# Fitting a minibinder to an Aeromonas anti-anti-sigma factor

This site on the Aeromonas anti-anti-sigma factor poses a mixed chemical problem. Its helices expose leucine, methionine and phenylalanine beside charged side chains, so a binder has to cover a greasy surface while leaving the charges with water or a partner. Here a 63-residue minibinder is mutated against that site. Every structure and every change in binding below is a computed prediction, and none has been measured.

Target sequence: MESMTYTLNDIQVVVLENEFDAMAVSELRPLFETLSTHPGDILADISDVHFIDSSGIGALVFLYKRLIMNGHQMALVCGPGQPHDLLEMLHIDRVIPCHESLKAYMRSRGMMAAAS

Starting binder: MLEAYRRLSPARRARVRAIRDHSFAVLRSDDPSTISEAGFSRLLGRFLEELREEVEREEREEQ

Co-folded model of the target and the binder:
């Protein structure tokens, strides 16, 4: 499992790829513990994830709950595919905001200035 | 997965919806200690496995 993090203003972005399953969650546990105490909002970009299982969903849900309890927000970037279908079937997309692209997320936050 | 869900009998779809509604209630809970991450993942994993089993059962009955 590969992951990448970067900062967008005060937002911590974590990018996940390929499969976000039990093995990936285990490998990324230290990162998720760090994210859960981040003093700001989190964006989990799963647009390049083509498979997620119950462990992956659990990790995202509980990261969200911890952030909300700390007064911060969490959102997802998730395009069409198996992860989106699963989130929609479980109604998780009705609680954790889901955007179809990073650009859509940035627009929703008012981070898209006039073009250029 | 949505395709598999639509193929279930009405009674089995209702069971699946009840499990989904329970999962949604957990997500909206204010108390993060209500259920552990491991416990929630196991509950959800059983839900997904039950869905897979129901789809396989209906396929065998189909012929």
């Amino acid at each position: 499992m590969e992951s990448m993090t970067y900062t967008l203003n005060d937002i911590q972005v974590v990018v996940l790829e390929n499969e976000f399953d039990a093995m990936a969650v285990s490998e990324l546990r230290p990162l998720f513990e760090t994210l859960s105490t981040h003093p700001g909002d989190i964006l989990a970009d799963i647009s390049d994830v083509h498979f997620i299982d119950s462990s992956g969903i659990g990790a995202l849900v509980f990261l969200y709950k911890r952030l909300i309890m700390n007064g911060h927000q969490m959102a997802l970037v998730c395009g069409p595919g198996q992860p989106h279908d699963l989130l929609e079937m479980l109604h998780i997309d009705r609680v954790i905001p889901c955007h179809e692209s990073l650009k859509a997320y940035m627009r929703s936050r008012g981070m898209m200035a006039a073009a250029s | 997965m949505l395709e598999a869900y639509r193929r279930l009998s009405p009674a089995r779809r209702a069971r699946v919806r009840a499990i989904r509604d329970h999962s949604f209630a957990v997500l909206r809970s204010d108390d993060p200690s209500t259920i552990s991450e491991a416990g929630f993942s196991r509950l959800l994993g059983r839900f997904l496995e039950e869905l897979r089993e129901e789809v396989e059962r209906e396929e065998r009955e189909e012929q």

At the start, the binder's first helix lays Arg20, Phe24 and Leu27 across a target surface that includes Val61, Leu90, His91 and Val95. From its second helix, Phe40 rests on target Gly58, Val61 and Phe62, and Glu37 forms a salt bridge with target Arg29.

All mutations are in the binder. Each trial is compared with the parent sequence, the best design so far, and its mutations are carried forward only if they improve the prediction.

## Trial 1

Is the P32T variant predicted to bind more strongly or more weakly?

Result: Neither; the two are about equal. Binder Pro32, in the loop between the helices, grazes target Met69, whereas threonine rests on target Phe62. Binder Arg28 meanwhile leaves target Val95, so gain and loss may cancel.

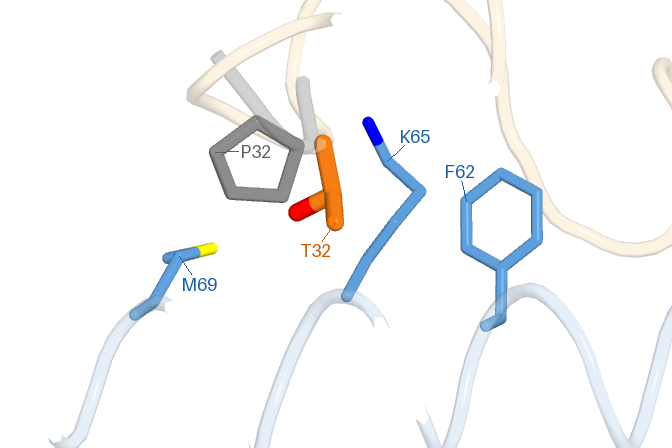
P32T near target Phe62, Lys65 and Met69, with the old side chain gray, the new one orange and target residues blue. Throughout, dashed lines are the polar contacts of just the one model drawn; the discussion ignores those that don't recur across predictions.

## Trial 2

If L2S+P32E+I35L+A38S were the only difference from the parent sequence, would binding remain the same?

Result: No, it is predicted to decrease. The variant has no reliable placement. Serine cannot supply the greasy surface that binder Leu2 offers target Met89, a possible cause, though no mutation is isolated.

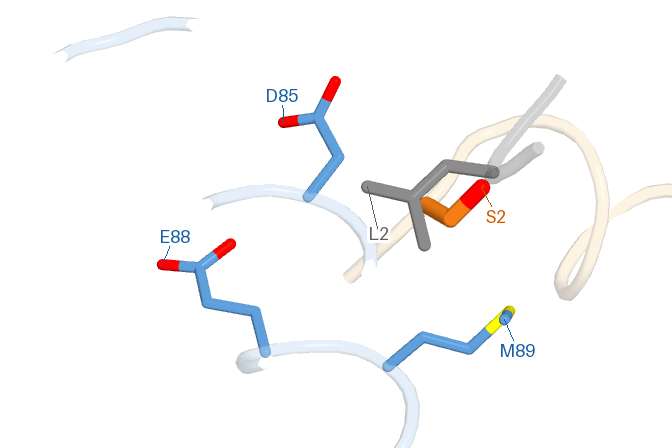
L2S near target Asp85, Glu88 and Met89.

## Trial 3

Suppose S23A+D30N+P32T+E50R is introduced. What happens to binding?

Result: It is predicted to improve, and this becomes the parent sequence. Binder positions 23, 30 and 50 make no lasting target contact, and Thr32 only brushes target Lys65. Elsewhere, backbone hydrogen bonds appear between binder Arg20 and target Met89, and between binder Leu27 and target Lys65. The benefit may therefore be indirect.

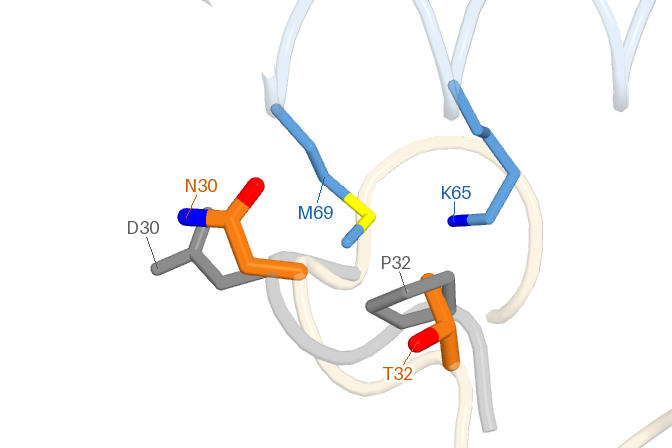
P32T+D30N near target Lys65 and Met69.

## Trial 4

Which word fits the predicted binding of L2S+S36T+E37S+S41F: stronger or weaker?

Result: Far weaker. No dependable complex emerges. In the parent sequence, Glu37 pairs with target Arg29 and Ser41 hydrogen-bonds to the backbone of target Ser54. Phenylalanine at 41 lacks serine's hydroxyl and may crowd this close approach, though the other mutations could contribute.

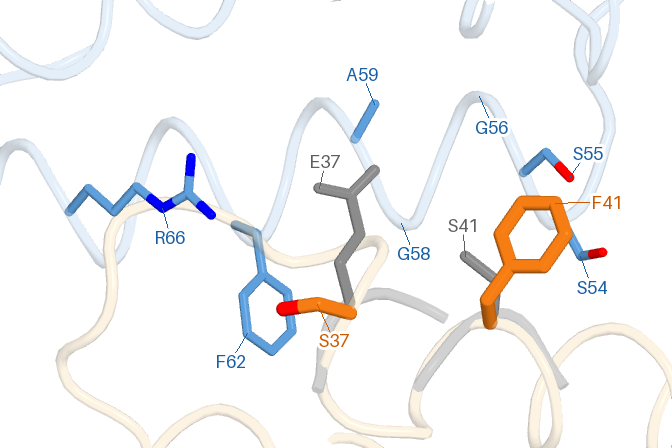
E37S+S41F laid onto the parent's pose, near target Ser54, Gly58, Phe62 and Arg66.

## Trial 5

With M1F+S36Q+E37D+F40W as the only difference, does binding remain the same?

Result: No, predicted binding falls sharply. The binder's position becomes uncertain. Aspartate keeps the charge at 37 but shortens its reach toward target Arg29, and tryptophan may overfill the space binder Phe40 occupies over target Gly58. Neither is tested alone.

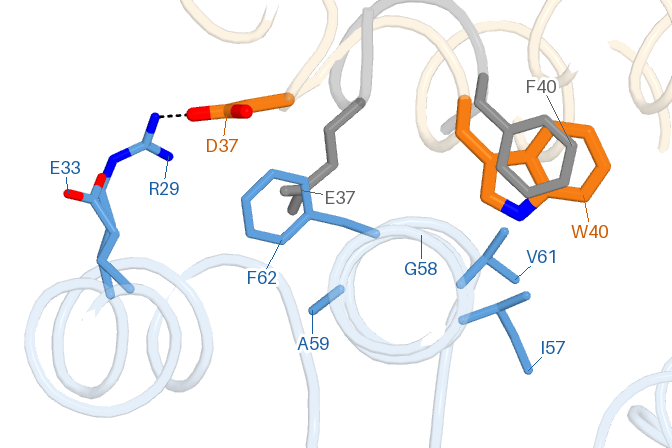
E37D+F40W near target Arg29, Gly58, Val61 and Phe62.

## Trial 6

Suppose the binder receives L48Q. What happens to its binding?

Result: Little change is predicted. Like leucine, glutamine at this second-helix position lies against target Leu86. Its methylene groups may provide all the nonpolar surface needed there.

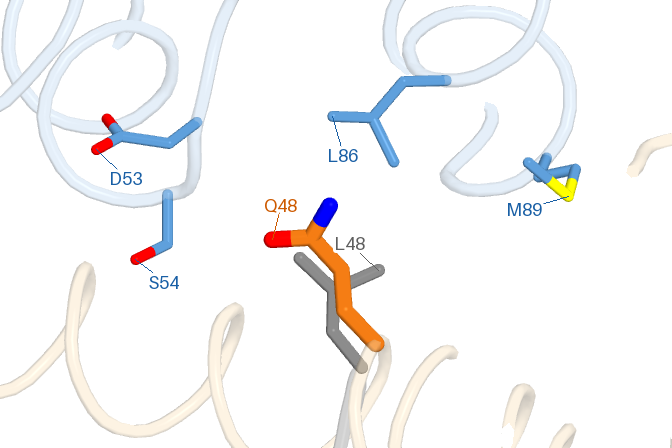
L48Q near target Ser54, Leu86 and Met89.

## Trial 7

Is binding expected to be stronger or weaker with V26F+I35E?

Result: Stronger, and both mutations join the parent sequence. Binder residue 26 keeps its backbone hydrogen bond to target Lys65, while residue 35 gives up a faint contact with target Phe62. Binder Leu27 and Thr32 now lean on target Lys65, although some packing is lost elsewhere. Glutamate may suit the apparently exposed position 35, but neither mutation can claim the gain alone.

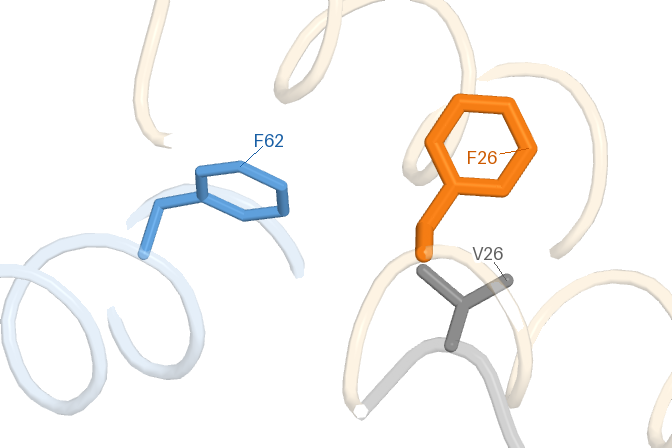
V26F near target Phe62.

## Trial 8

If only A38D+R46A separates a variant from the parent sequence, is binding unchanged?

Result: No, a large decrease is predicted. Neither second-helix position has a steady target contact beforehand, and the new Asp38 merely skims target Arg29. Both mutations make the binder more negative, but the contacts do not explain the loss.

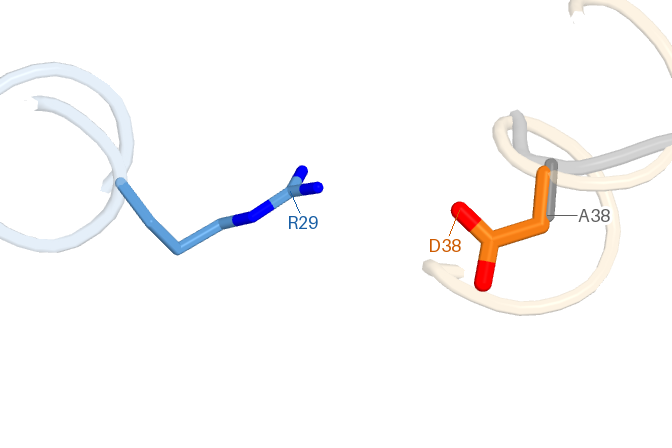
A38D near target Arg29.

## Trial 9

Suppose R20I+F40L is introduced. How does binding respond?

Result: It is expected to weaken greatly. Isoleucine at 20 still touches target Leu90 and His91, but loses arginine's hydrogen bonds to His91 and the Met89 backbone. Leucine at 40 keeps target Val61 and Phe62 but no longer covers Gly58. Either loss could matter, and new polar contacts from binder Arg6 and Arg17 apparently do not compensate.

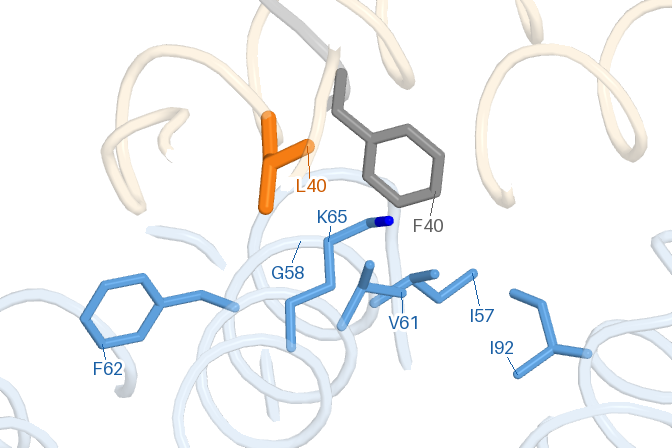
F40L near target Gly58, Val61 and Phe62.

## Trial 10

Pick the word for the predicted binding of E37I+L44G+L51V: stronger or weaker?

Result: Neither; it is about equal. Isoleucine at 37 trades salt bridges with target Arg29 and Arg66 for packing against target Phe62 and Lys65. Glycine at 44 surrenders most of leucine's contact with target Ile57 and Leu90, while valine at 51 still reaches target Met89. The salt bridges thus appear dispensable in this combination.

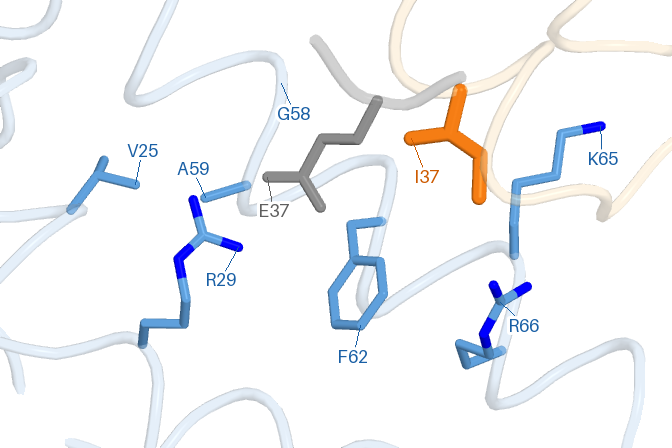
E37I near target Arg29, Phe62, Lys65 and Arg66.

## Trial 11

If E37F were the only difference from the parent sequence, would binding remain the same?

Result: No, it is predicted to drop steeply. No trustworthy arrangement is found. Since isoleucine is tolerated in trial 10, lost charge seems an incomplete explanation. A rigid ring may fit poorly beside target Gly58 and Phe62.

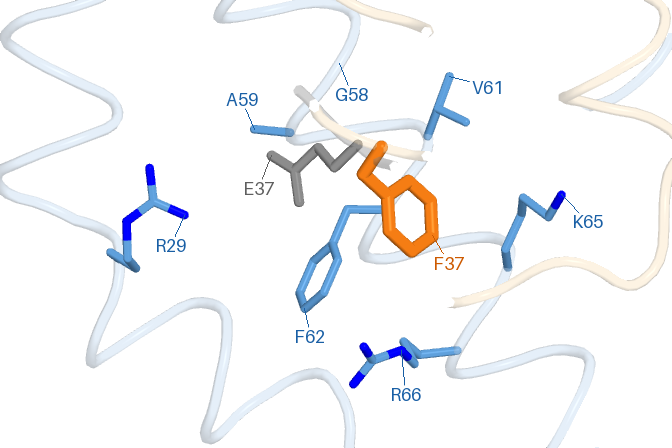
E37F near target Arg29, Gly58, Phe62 and Arg66.

## Trial 12

Suppose the binder carries L27V+E37R+F40Y. What happens to binding?

Result: It is predicted to become much weaker. Arginine at 37 loses the salt bridges and may be repelled by target Arg29 and Arg66. Tyrosine at 40 loses target Phe62, and valine at 27 exchanges target Lys65 for Ile92 and Val95. Their separate effects are unknown.

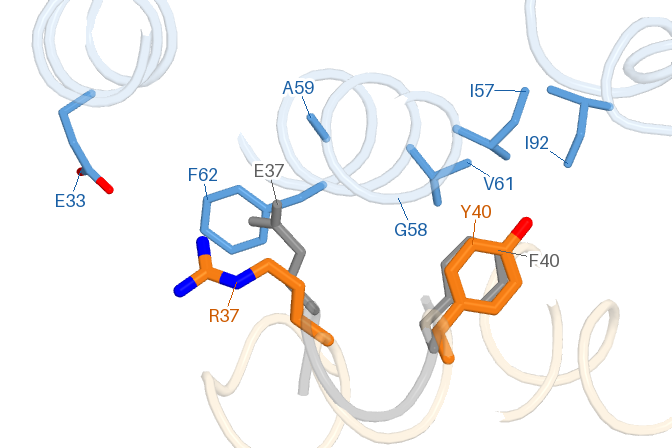
E37R+F40Y near target Gly58, Val61 and Phe62.

## Trial 13

Does L2T+T32R+E37F make modelled binding stronger or weaker?

Result: Much weaker. The binder cannot be placed with confidence. Its Thr32, which nestles against target Lys65, Arg66 and Met69, is replaced, but E37F alone gives a similar outcome, so little is learned about positions 2 and 32.

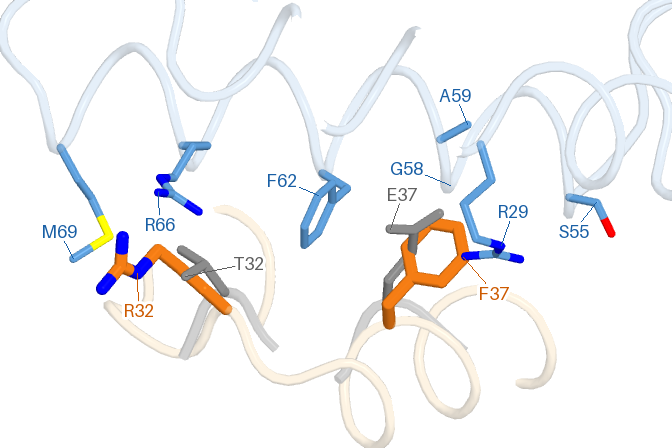
T32R+E37F near target Arg29, Phe62, Arg66 and Met69.

## Trial 14

With Y5E+L44F as the only change, does binding hold steady?

Result: No, computed binding decreases greatly. The pose is uncertain. In the parent sequence, Tyr5 covers target Met89 and Leu44 sits against target Ile57 and Leu90. Phenylalanine may be too bulky at 44, though this trial cannot separate the mutations.

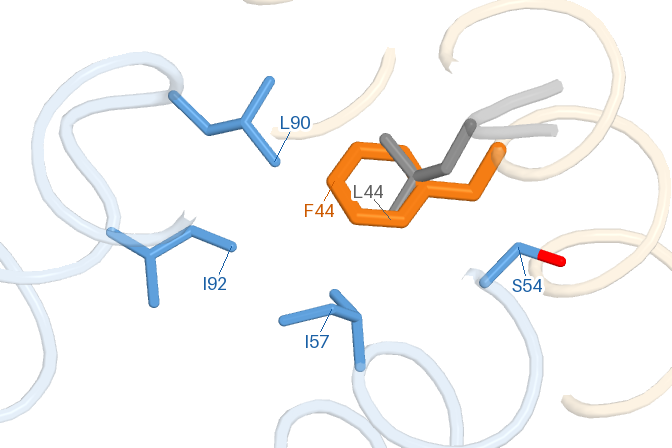
L44F near target Ser54, Ile57, Leu90 and Ile92.

## Trial 15

Suppose R20I+F26E+D31Q is introduced. What becomes of binding?

Result: A large loss is predicted. There is no reliable complex to inspect. As in trial 9, R20I removes the side chain that hydrogen-bonds to target Met89 and His91. That makes it a recurring suspect, although it is never tested alone.

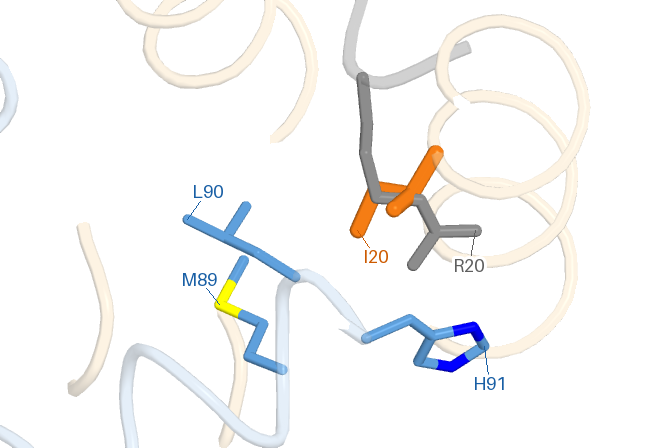
R20I near target Met89, Leu90 and His91.

## Trial 16

Which describes the expected binding of L27D+D31Q+E37Y: stronger or weaker?

Result: Far weaker. The variant finds no convincing position. Aspartate puts a charge where binder Leu27 meets nonpolar target Val61, and tyrosine brings another ring to position 37. Either could be responsible.

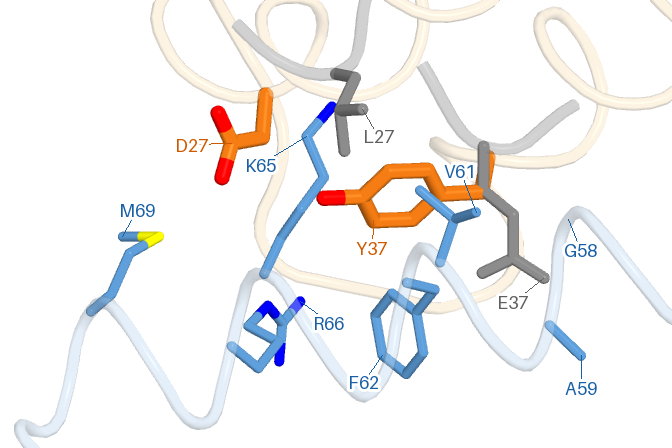
L27D+E37Y near target Val61, Phe62, Lys65 and Arg66.

## Trial 17

If Y5E were the only difference from the parent sequence, would binding remain the same?

Result: No, it is predicted to increase, and Y5E is carried forward. Glutamate in this N-terminal loop hardly reaches target Met89, so its own contact does not explain the gain. A shift in packing may: binder Ile19 gains target Leu90, and binder Phe26 gains target Val61, while some other contacts lapse. This points to L44F as the likely problem in trial 14.

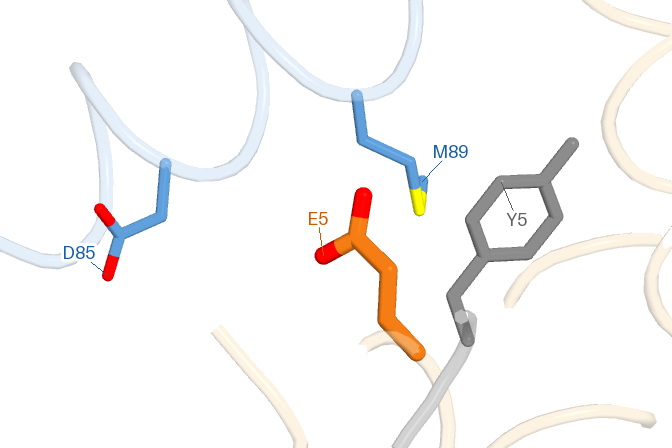
Y5E near target Asp85 and Met89.

## Trial 18

Suppose A38D is introduced alone. What happens to binding?

Result: It is predicted to weaken. Neither side chain makes steady target contact, yet binder Glu37 loses its salt bridge to target Arg29, and binder Ser41 its hydrogen bond to the backbone of target Ser54. Aspartate favors helices less than alanine does and may unsettle these neighbors.

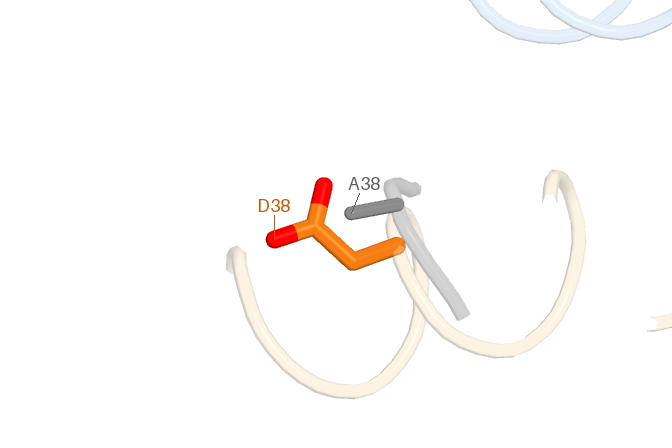
A38D, with no target residue close enough to be drawn.

## Trial 19

Is predicted binding stronger or weaker with E5W+A23V+F26V?

Result: Stronger, and all three mutations are kept. Tryptophan at 5 restores packing against target Met89, and valine at 23 reaches target Ile92, where alanine only grazed Leu90. Valine at 26 swaps target Val61 for Phe62 and keeps its hold on Lys65. Binder Arg6 and Glu37 regain salt bridges to target Glu88 and Arg66, respectively. Fuller nonpolar coverage plausibly helps, but no mutation is isolated.

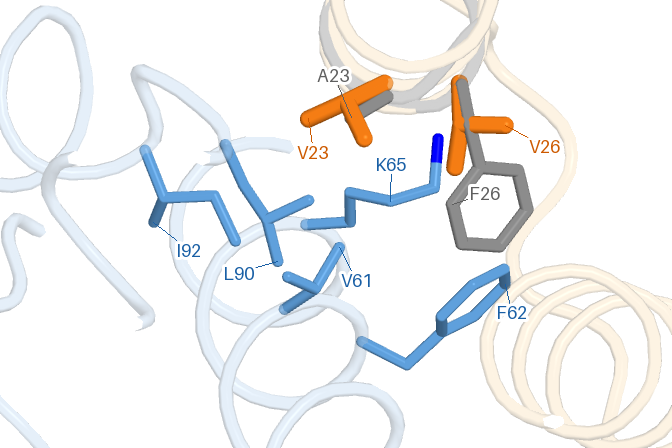
A23V+F26V near target Val61, Phe62, Lys65, Leu90 and Ile92.

## The final design

Trial 19 gives the best design, with a confidently modelled interface and far better predicted binding than the start. Its net mutations are Y5W+S23V+D30N+P32T+I35E+E50R, position 26 having returned to valine.

Final binder: MLEAWRRLSPARRARVRAIRDHVFAVLRSNDTSTESEAGFSRLLGRFLERLREEVEREEREEQ

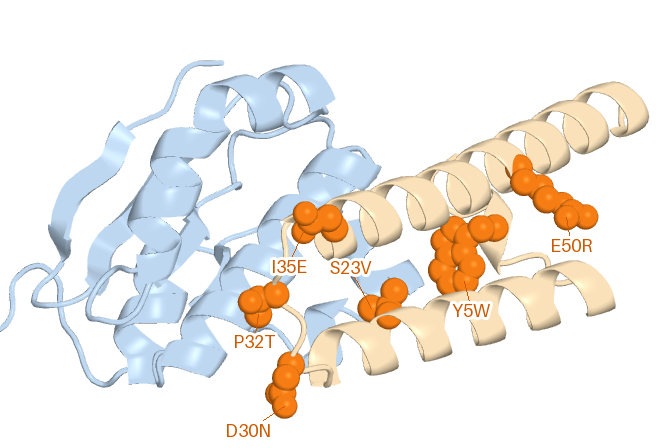
The final complex, with the target pale blue, the binder pale orange and side chains that differ from the start as orange spheres.

## What this target wants

The predictions favor a nonpolar center with polar partners around it. Binder Phe40 covers target Gly58, Val61 and Phe62, flanked by aliphatic residues at 23, 27 and 44. Binder Arg20 hydrogen-bonds to target Met89 and His91, a small Ser41 approaches target Ser54, and the binder backbone from 26 to 32 engages target Lys65 and Arg66. Every variant replacing binder Arg20, Leu27, Phe40 or Ser41 fares far worse, though always with other mutations present.

At binder position 37, glutamate suits the target's Arg29 and Arg66, with isoleucine tolerated in one combination. Positions 5, 26 and 48 accept more than one side chain. The predictions argue most directly against phenylalanine at 37 and aspartate at 38, and more tentatively against tyrosine or arginine at 37 and an aromatic ring at 44.